# Notebook: a nanobody on a phage head-tail adapter protein

## The covered surface

The target is the phage head-tail adapter protein from a Chloroflexota bacterium. The binder, a nanobody, covers a helical face near the start of the chain, together with neighbouring strands and loops. Every structure here is a computer model, and whether a swap strengthens, weakens or preserves binding is also computed, not measured.

Target sequence: MKSGMRLYIKKMIRTYGQSVKRKKRVKHEDNGEVYYTYTDEEPVRGQFSQLTALDQAVNRWGVPVEADYIGTFLPGTEIYEGDLLYIDNAWYEVVNIMYRRTSGEVDYIEVLLRKRK

Starting nanobody, the first reference: QVQLVESGGGLVQAGGSLKVSCAASGRTFPFNYMAWFRQAPGKEREFVSGINLLRDAYYADSVKGRFTISRDNTKNTVSLQMDSLKPEDTAVYYCAAVALPLFSVSRPEEYGYWGQGTQVTVSS

Folding the sequences together gives this model.
Amino acid sequence: MKSGMRLYIKKMIRTYGQSVKRKKRVKHEDNGEVYYTYTDEEPVRGQFSQLTALDQAVNRWGVPVEADYIGTFLPGTEIYEGDLLYIDNAWYEVVNIMYRRTSGEVDYIEVLLRKRK
Amino acid sequence: QVQLVESGGGLVQAGGSLKVSCAASGRTFPFNYMAWFRQAPGKEREFVSGINLLRDAYYADSVKGRFTISRDNTKNTVSLQMDSLKPEDTAVYYCAAVALPLFSVSRPEEYGYWGQGTQVTVSS
């Protein structure tokens, strides 16, 4: 009937998640030129885990991933590729997003994060 | 580098009890899922028990009521208390872990971290 995964993710983020600063990337097109700016910092809550090569070997992404963290968010969270998250005293860029499902509905959002250089 | 190290295996008489433990070294973040698998000679590795970050526990039918899994998220350890042991429980017991949420707790390919195993032998 109803996936237990969504309930688990909700409780897990409530218990082990954290709120982090987030800047949304905003695309601008002016006279054929494309450039980006970022919004003011706003909080976003998720659970964040460092990635290792062993995690990538079992991974759900199908390719080697050059990412330093994975983030787990509730469905409906506004988080997009190019957004910046402040984790462990550094800014990280969202470089990939997956919408995970067990029964047709999105149970959670999973993002790959790479340290900004 | 993260390593999983099992301990507590050994020889025990049927009907006895044994506790196996597994500690992760090299990382302080808790794993999302931790589990025990076992493999008897000539058999495939099989799921025994698993536990998620919220301590919801999962058991193979063959061990329900006899085995109890627990975890300490501060030390990033998992333990398996095995009571009412039977000769059929004889196997190498492997600790496994993963940092990601799992859809299927019982599939060994879902786990990225593995220990070297500890032998549990139950004599008649």
């Amino acid at each position: 009937m109803k996936s237990g995964m969504r309930l688990y993710i909700k409780k897990m983020i409530r218990t082990y998640g954290q709120s982090v600063k987030r800047k949304k990337r905003v695309k601008h097109e002016d006279n054929g030129e494309v450039y980006y700016t970022y919004t003011d910092e706003e909080p976003v809550r998720g659970q964040f885990s460092q990635l290792t090569a062993l995690d990538q070997a079992v991974n759900r992404w199908g390719v080697p991933v050059e990412a330093d963290y994975i983030g787990t968010f509730l469905p409906g969270t506004e988080i997009y590729e190019g957004d910046l998250l402040y984790i462990d005293n550094a800014w990280y860029e969202v470089v990939n997003i997956m919408y995970r499902r067990t029964s047709g509905e999105v149970d959670y959002i999973e993002v790959l994060l790479r340290k900004r250089k | 580098q993260v390593q999983l190290v099992e301990s507590g295996g050994g020889l025990v008489q049927a009907g006895g009890s044994l506790k196996v433990s597994c500690a992760a070294s090299g990382r302080t973040f808790p794993f999302n899922y931790m589990a025990w698998f076992r493999q008897a000679p000539g058999k495939e590795r099989e799921f025994v028990s698993g536990i998620n970050l919220l301590r919801d526990a999962y058991y193979a039918d063959s061990v329900k009521g006899r085995f109890t899994i627990s975890r300490d998220n501060t030390k990033n350890t998992v333990s398996l208390q095995m009571d009412s042991l039977k000769p059929e429980d004889t196997a190498v017991y492997y600790c496994a872990a993963v940092a990601l949420p799992l859809f299927s707790v019982s599939r060994p390919e879902e786990y990225g971290y593995w220990g070297q195993g500890t032998q549990v032998t139950v004599s008649s």

Numbering runs sequentially along each chain. In the starting model, binder L53 and L54 (CDR2) lie against target M12 and Y16 on the helix, while N32, Y33 and N52 gather around target Y8. CDR3 spans the strands and loops: L100 meets R60 and I70, P101 meets I9 and Y108, F103 meets M5, T102 and Y108, and Y113 reaches T52, L54 and D55. Each variant below is compared with the reference, which changes only when a variant improves on it.

## From Q50 to Y16

The first variant is F29D+L102K. Binder F29 (CDR1) packs on target Q50, and L102 (CDR3) only grazes M5 and R60. Predicted affinity falls, and the reference stays. The model no longer places the binder dependably, so new contacts cannot be read. One possible reason is that both swaps put a charge where a greasy side chain had been, and L102K puts a positive one near R60, also positive.

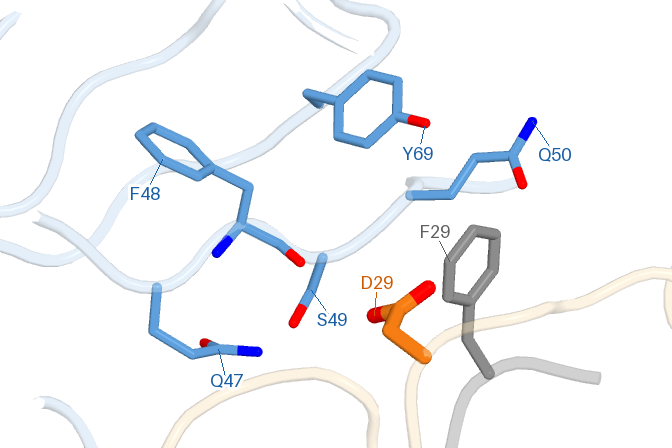
Close-up of F29D, with the old side chain gray, the new one orange and target residues including Q47, S49 and Q50 blue. In every panel, a dashed line is a polar contact in that particular model; only those that persist from model to model count as bonds in the text.

Next comes L54M+V98S+F103L. L54 packs on target Y8, K11, M12 and Y16; V98 has no steady contact; F103 packs on M5, T102 and Y108. The modelled interface improves greatly, and all three swaps enter the reference. M54 keeps its predecessor's contacts and adds T15, while L103 keeps only Y108. S98 still touches nothing steadily, but L53 now also packs on Y8 and L100 on W61. Methionine's long, flexible side chain probably suits the helix, though the three swaps cannot be credited separately.

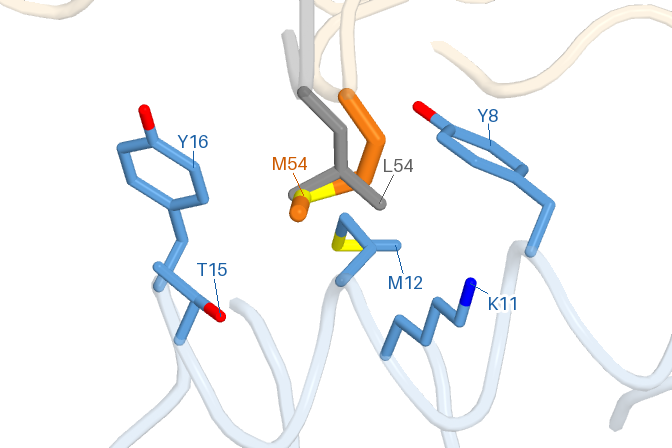
Close-up of L54M beside target Y8, K11, M12, T15 and Y16.

## Around Y8

N32K+A99L+Y113L alters three contact points. N32 hydrogen-bonds to target Y8, the backbone of A99 hydrogen-bonds to S49, and Y113 hydrogen-bonds to T52 and D55 while packing on L54 and D55. Computed binding goes down sharply, so the reference is unchanged. The binder's placement is again unreliable. Leucine at 113 cannot make side-chain hydrogen bonds, which may contribute, but the blame cannot be divided among the three.

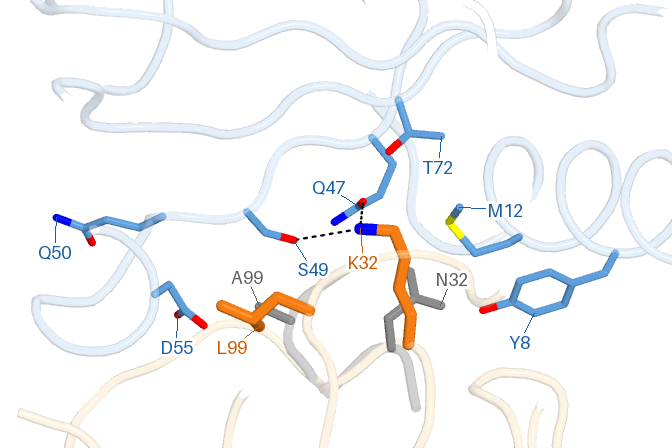
Close-up of N32K and A99L, with target Y8, Q47, S49 and Q50 among the residues drawn.

Y33W+N52I changes two neighbours of target Y8, since both Y33 and N52 pack on that ring. The modelled interface deteriorates badly, and neither swap is kept. No trustworthy pose remains to show why. The added bulk of tryptophan and the lost polarity of asparagine are both plausible causes.

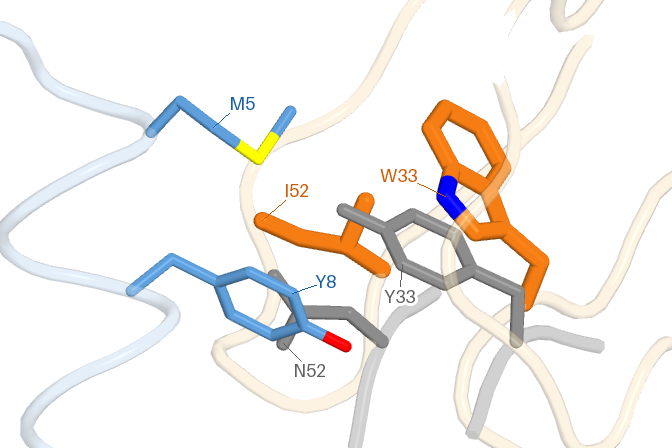
Close-up of N52I and Y33W near target M5 and Y8.

P101F is a single swap in CDR3. P101 packs on target I9 and Y108, and its backbone hydrogen-bonds to R60. Predicted affinity drops steeply, and P101 stays. F101 actually touches more of the target, adding Y8, M12 and T72 and keeping the backbone bond. Meanwhile N32, Y33 and L53 all lose their contacts with Y8. The large ring probably displaces those neighbours, so its own extra contacts come at their expense.

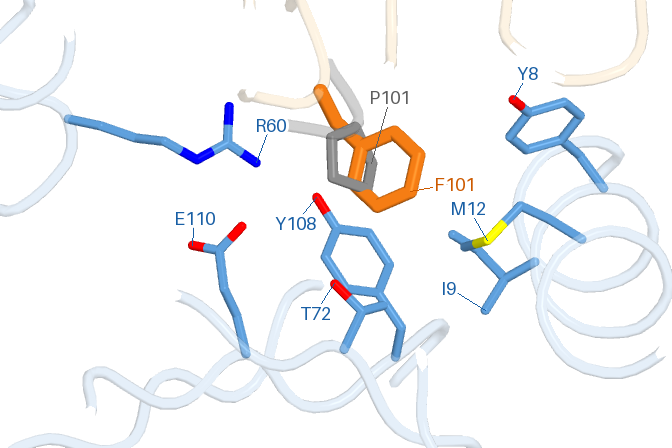
Close-up of P101F among target Y8, I9, M12, T72 and Y108.

## R60 and the Y8 side

E110Q removes a negative charge from CDR3. E110 only brushes target V58 and R60. Computed binding holds level, and the reference keeps E110. Q110 has no steady contact, and since E110 had only a loose hold here, there was probably little to lose.

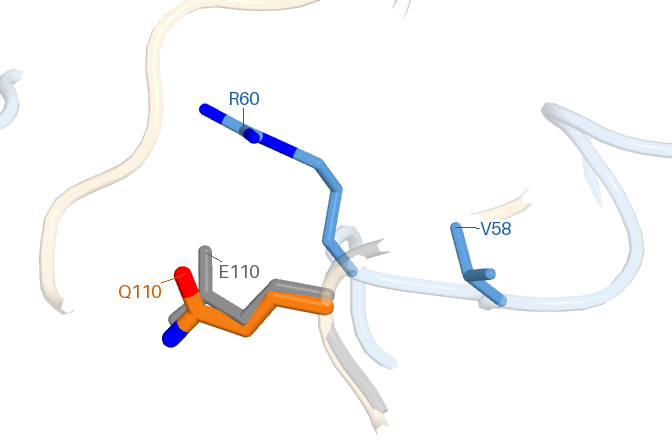
Close-up of E110Q near target V58 and R60.

D56P falls in CDR2, where D56 makes only marginal contact with target Y8. Predicted affinity falls a long way, and D56 is retained. The pose becomes unreliable. So slight a contact does not explain so large a drop; proline's rigidity may disturb the loop itself.

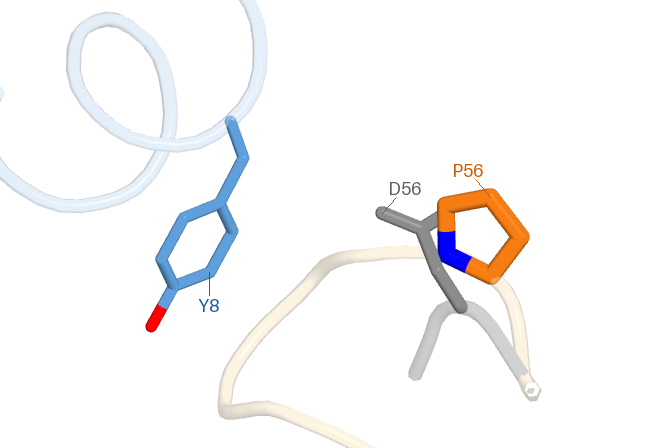
Close-up of D56P beside target Y8.

N32D returns to the hydrogen bond between binder N32 and target Y8, this time as a lone swap. The modelled interface deteriorates, though less drastically, and N32 remains. D32 keeps the bond and also packs on Y8, while Y33 loses its packing there. The contacts do not clearly account for the decline; the new negative charge is one candidate.

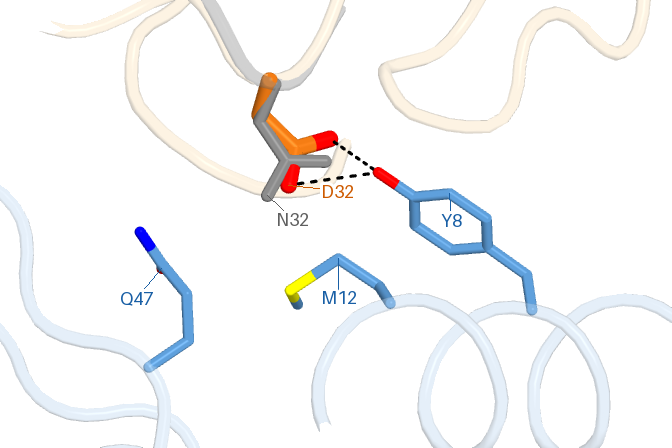
Close-up of N32D with target Y8, M12 and Q47.

D56F tests an aromatic side chain at the same CDR2 position, again starting from D56's faint touch on Y8. Computed binding goes down severely, leaving the reference as it was. Once more there is no dependable pose. Proline and phenylalanine differ greatly, but both remove the aspartate's charge and polarity, which may matter more to the loop than to the target.

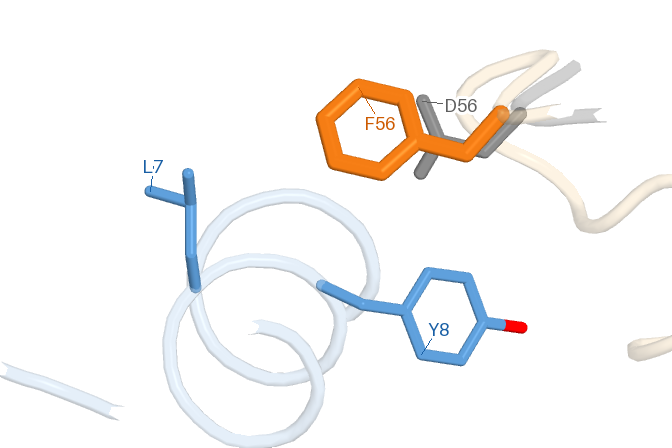
Close-up of D56F near target L7 and Y8.

## The T52–D55 patch and I70

Y113N trades a large aromatic residue for a small polar one. Y113 hydrogen-bonds to target T52 and D55 and packs on L54 and D55. Predicted affinity is essentially unchanged, and Y113 stays. N113 keeps only the hydrogen bond to D55. That polar link may offset much of the lost packing.

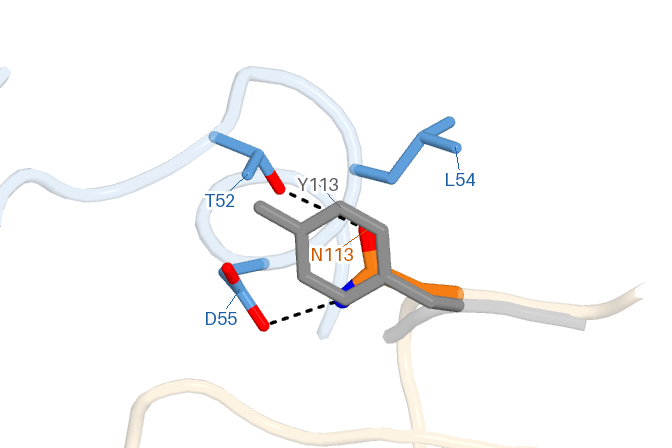
Close-up of Y113N against target T52, L54 and D55.

L100A shrinks a CDR3 side chain that packs on target R60, W61 and I70. The modelled interface improves, and A100 joins the reference. A100 merely skims R60, I70 and E110, yet the backbone of P101 gains a hydrogen bond to Y108. The smaller side chain may let the loop settle more favourably, which would outweigh the packing it gives up.

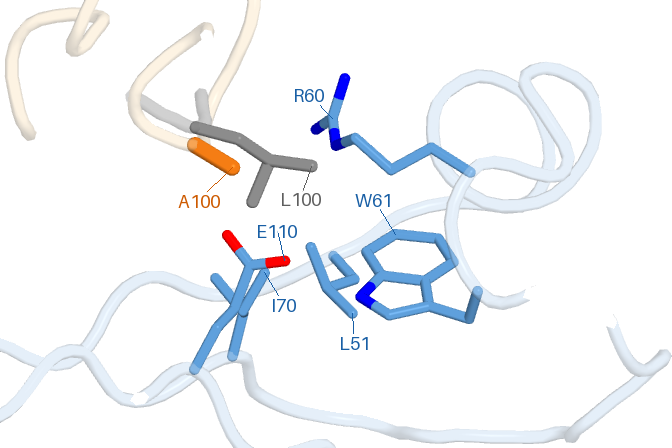
Close-up of L100A with target R60, W61 and I70 among the residues drawn.

L102I+Y113E combines two CDR3 positions. L102 lightly touches target M5, R60 and Y108, while Y113 still holds T52, L54 and D55. Computed binding goes down, and neither swap is adopted. E113 bonds to and packs on T52 but loses L54 and D55; I102 stays peripheral. Elsewhere, Y33 loses Y8 and P101 loses its backbone bond to Y108, despite a new bond from R27 to the backbone of Q50. Glutamate's negative charge probably sits poorly beside D55, also negative, though L102I may share the cost.

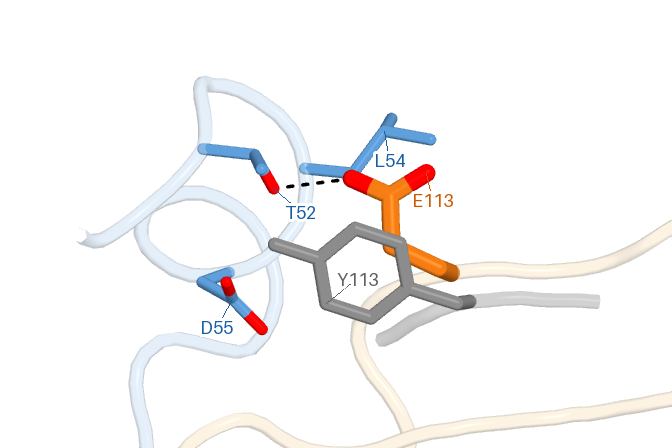
Close-up of Y113E near target T52, L54 and D55.

## Between M5, V58 and Y108

L102W+E110Q pairs a much larger side chain with the loss of a charge. L102 grazes target M5, R60 and Y108; E110 in this reference forms a salt bridge with R60. The modelled interface deteriorates heavily, and both original residues stay. W102 packs on M5, Y8 and Y108 and gains a backbone bond to R60, but Q110 loses the salt bridge. N32 and Y33 also let go of Y8. The bulky tryptophan probably crowds out CDR1, with the lost charge pair a possible second cost.

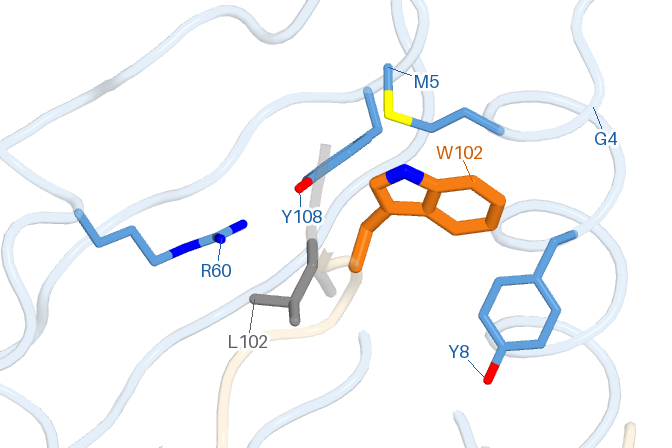
Close-up of L102W among target M5, Y8, R60 and Y108.

Y111I replaces a CDR3 tyrosine that barely reaches target V58. Predicted affinity falls, and Y111 is kept. I111 has no steady contact, and Y33 loses its packing on Y8, although R27 gains a bond to the backbone of Q50. These contacts explain little; the loss of tyrosine's aromatic, polar character may affect the loop.

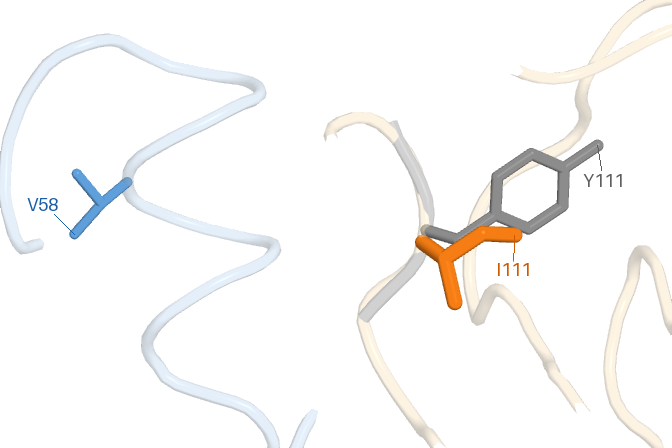
Close-up of Y111I near target V58.

Y33F+P101T joins CDR1 and CDR3. Y33 packs on target Y8; P101 packs on I9 and Y108, with a backbone hydrogen bond to Y108. Computed binding goes up, and both swaps enter the reference. F33 has no steady contact, while T101 still packs on Y108 and its backbone bonds to both R60 and Y108. R27 now bonds to S49 and the backbone of Q50, and N32 moves its bond from Y8 to Q47. These new polar links may repay the lost packing, but the gain belongs to the pair.

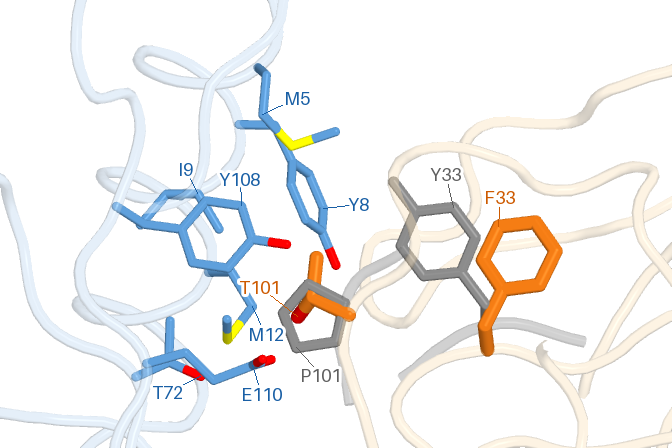
Close-up of P101T and Y33F, with target Y8, I9 and Y108 among the residues drawn.

## The final complex

This last reference is the best design overall, predicted to bind far better than the start. It carries Y33F, L54M, V98S, L100A, P101T and F103L.

Final nanobody: QVQLVESGGGLVQAGGSLKVSCAASGRTFPFNFMAWFRQAPGKEREFVSGINLMRDAYYADSVKGRFTISRDNTKNTVSLQMDSLKPEDTAVYYCAASAATLLSVSRPEEYGYWGQGTQVTVSS

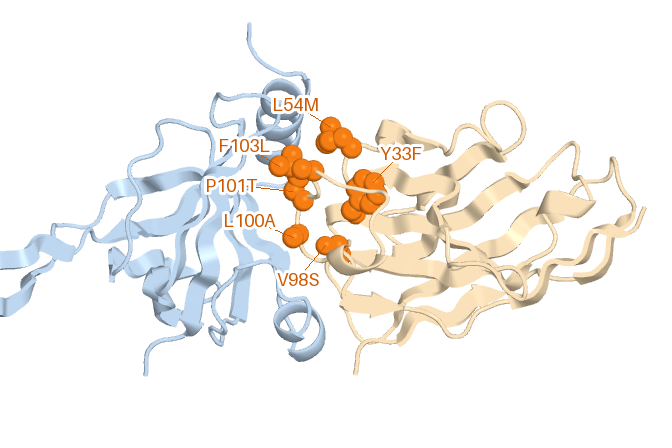
The whole final complex, with the target pale blue, the binder pale orange and the side chains that differ from the start shown as orange spheres.

## What this target wants from a binder

The predictions favor a flexible, greasy side chain at 54, where methionine lies along target Y8, K11, M12, T15 and Y16, with L53 beside it on M12 and Y16. The support for M54 comes from a joint change.

Around target Y8 and Q47, position 32 favors neutral, polar asparagine: aspartate alone lowers predicted affinity, and lysine appears in a failing combination. Position 56 favors aspartate, since both single replacements are computed to be very costly, despite its slight contact.

In CDR3, small residues look best at 100 and 101. Alanine helps at 100 by itself; at 101, phenylalanine alone hurts badly, while threonine succeeds alongside Y33F. Leucine is the safest choice at 102, though its replacements were only tried in combinations. Tyrosine at 111 also appears worth keeping.

Near target T52 and D55, position 113 favors a neutral side chain that can hydrogen-bond: tyrosine and asparagine score alike, whereas glutamate and leucine appear only in weaker combinations. Glutamate at 110 can pair with target R60, although its value is uncertain because glutamine alone made no real difference earlier.

What to avoid, on these predictions, is bulk at 101, probably bulk at 102, and negative charge beside D55. A new side chain that gathers contacts of its own can still weaken the modelled interface if its neighbours lose theirs.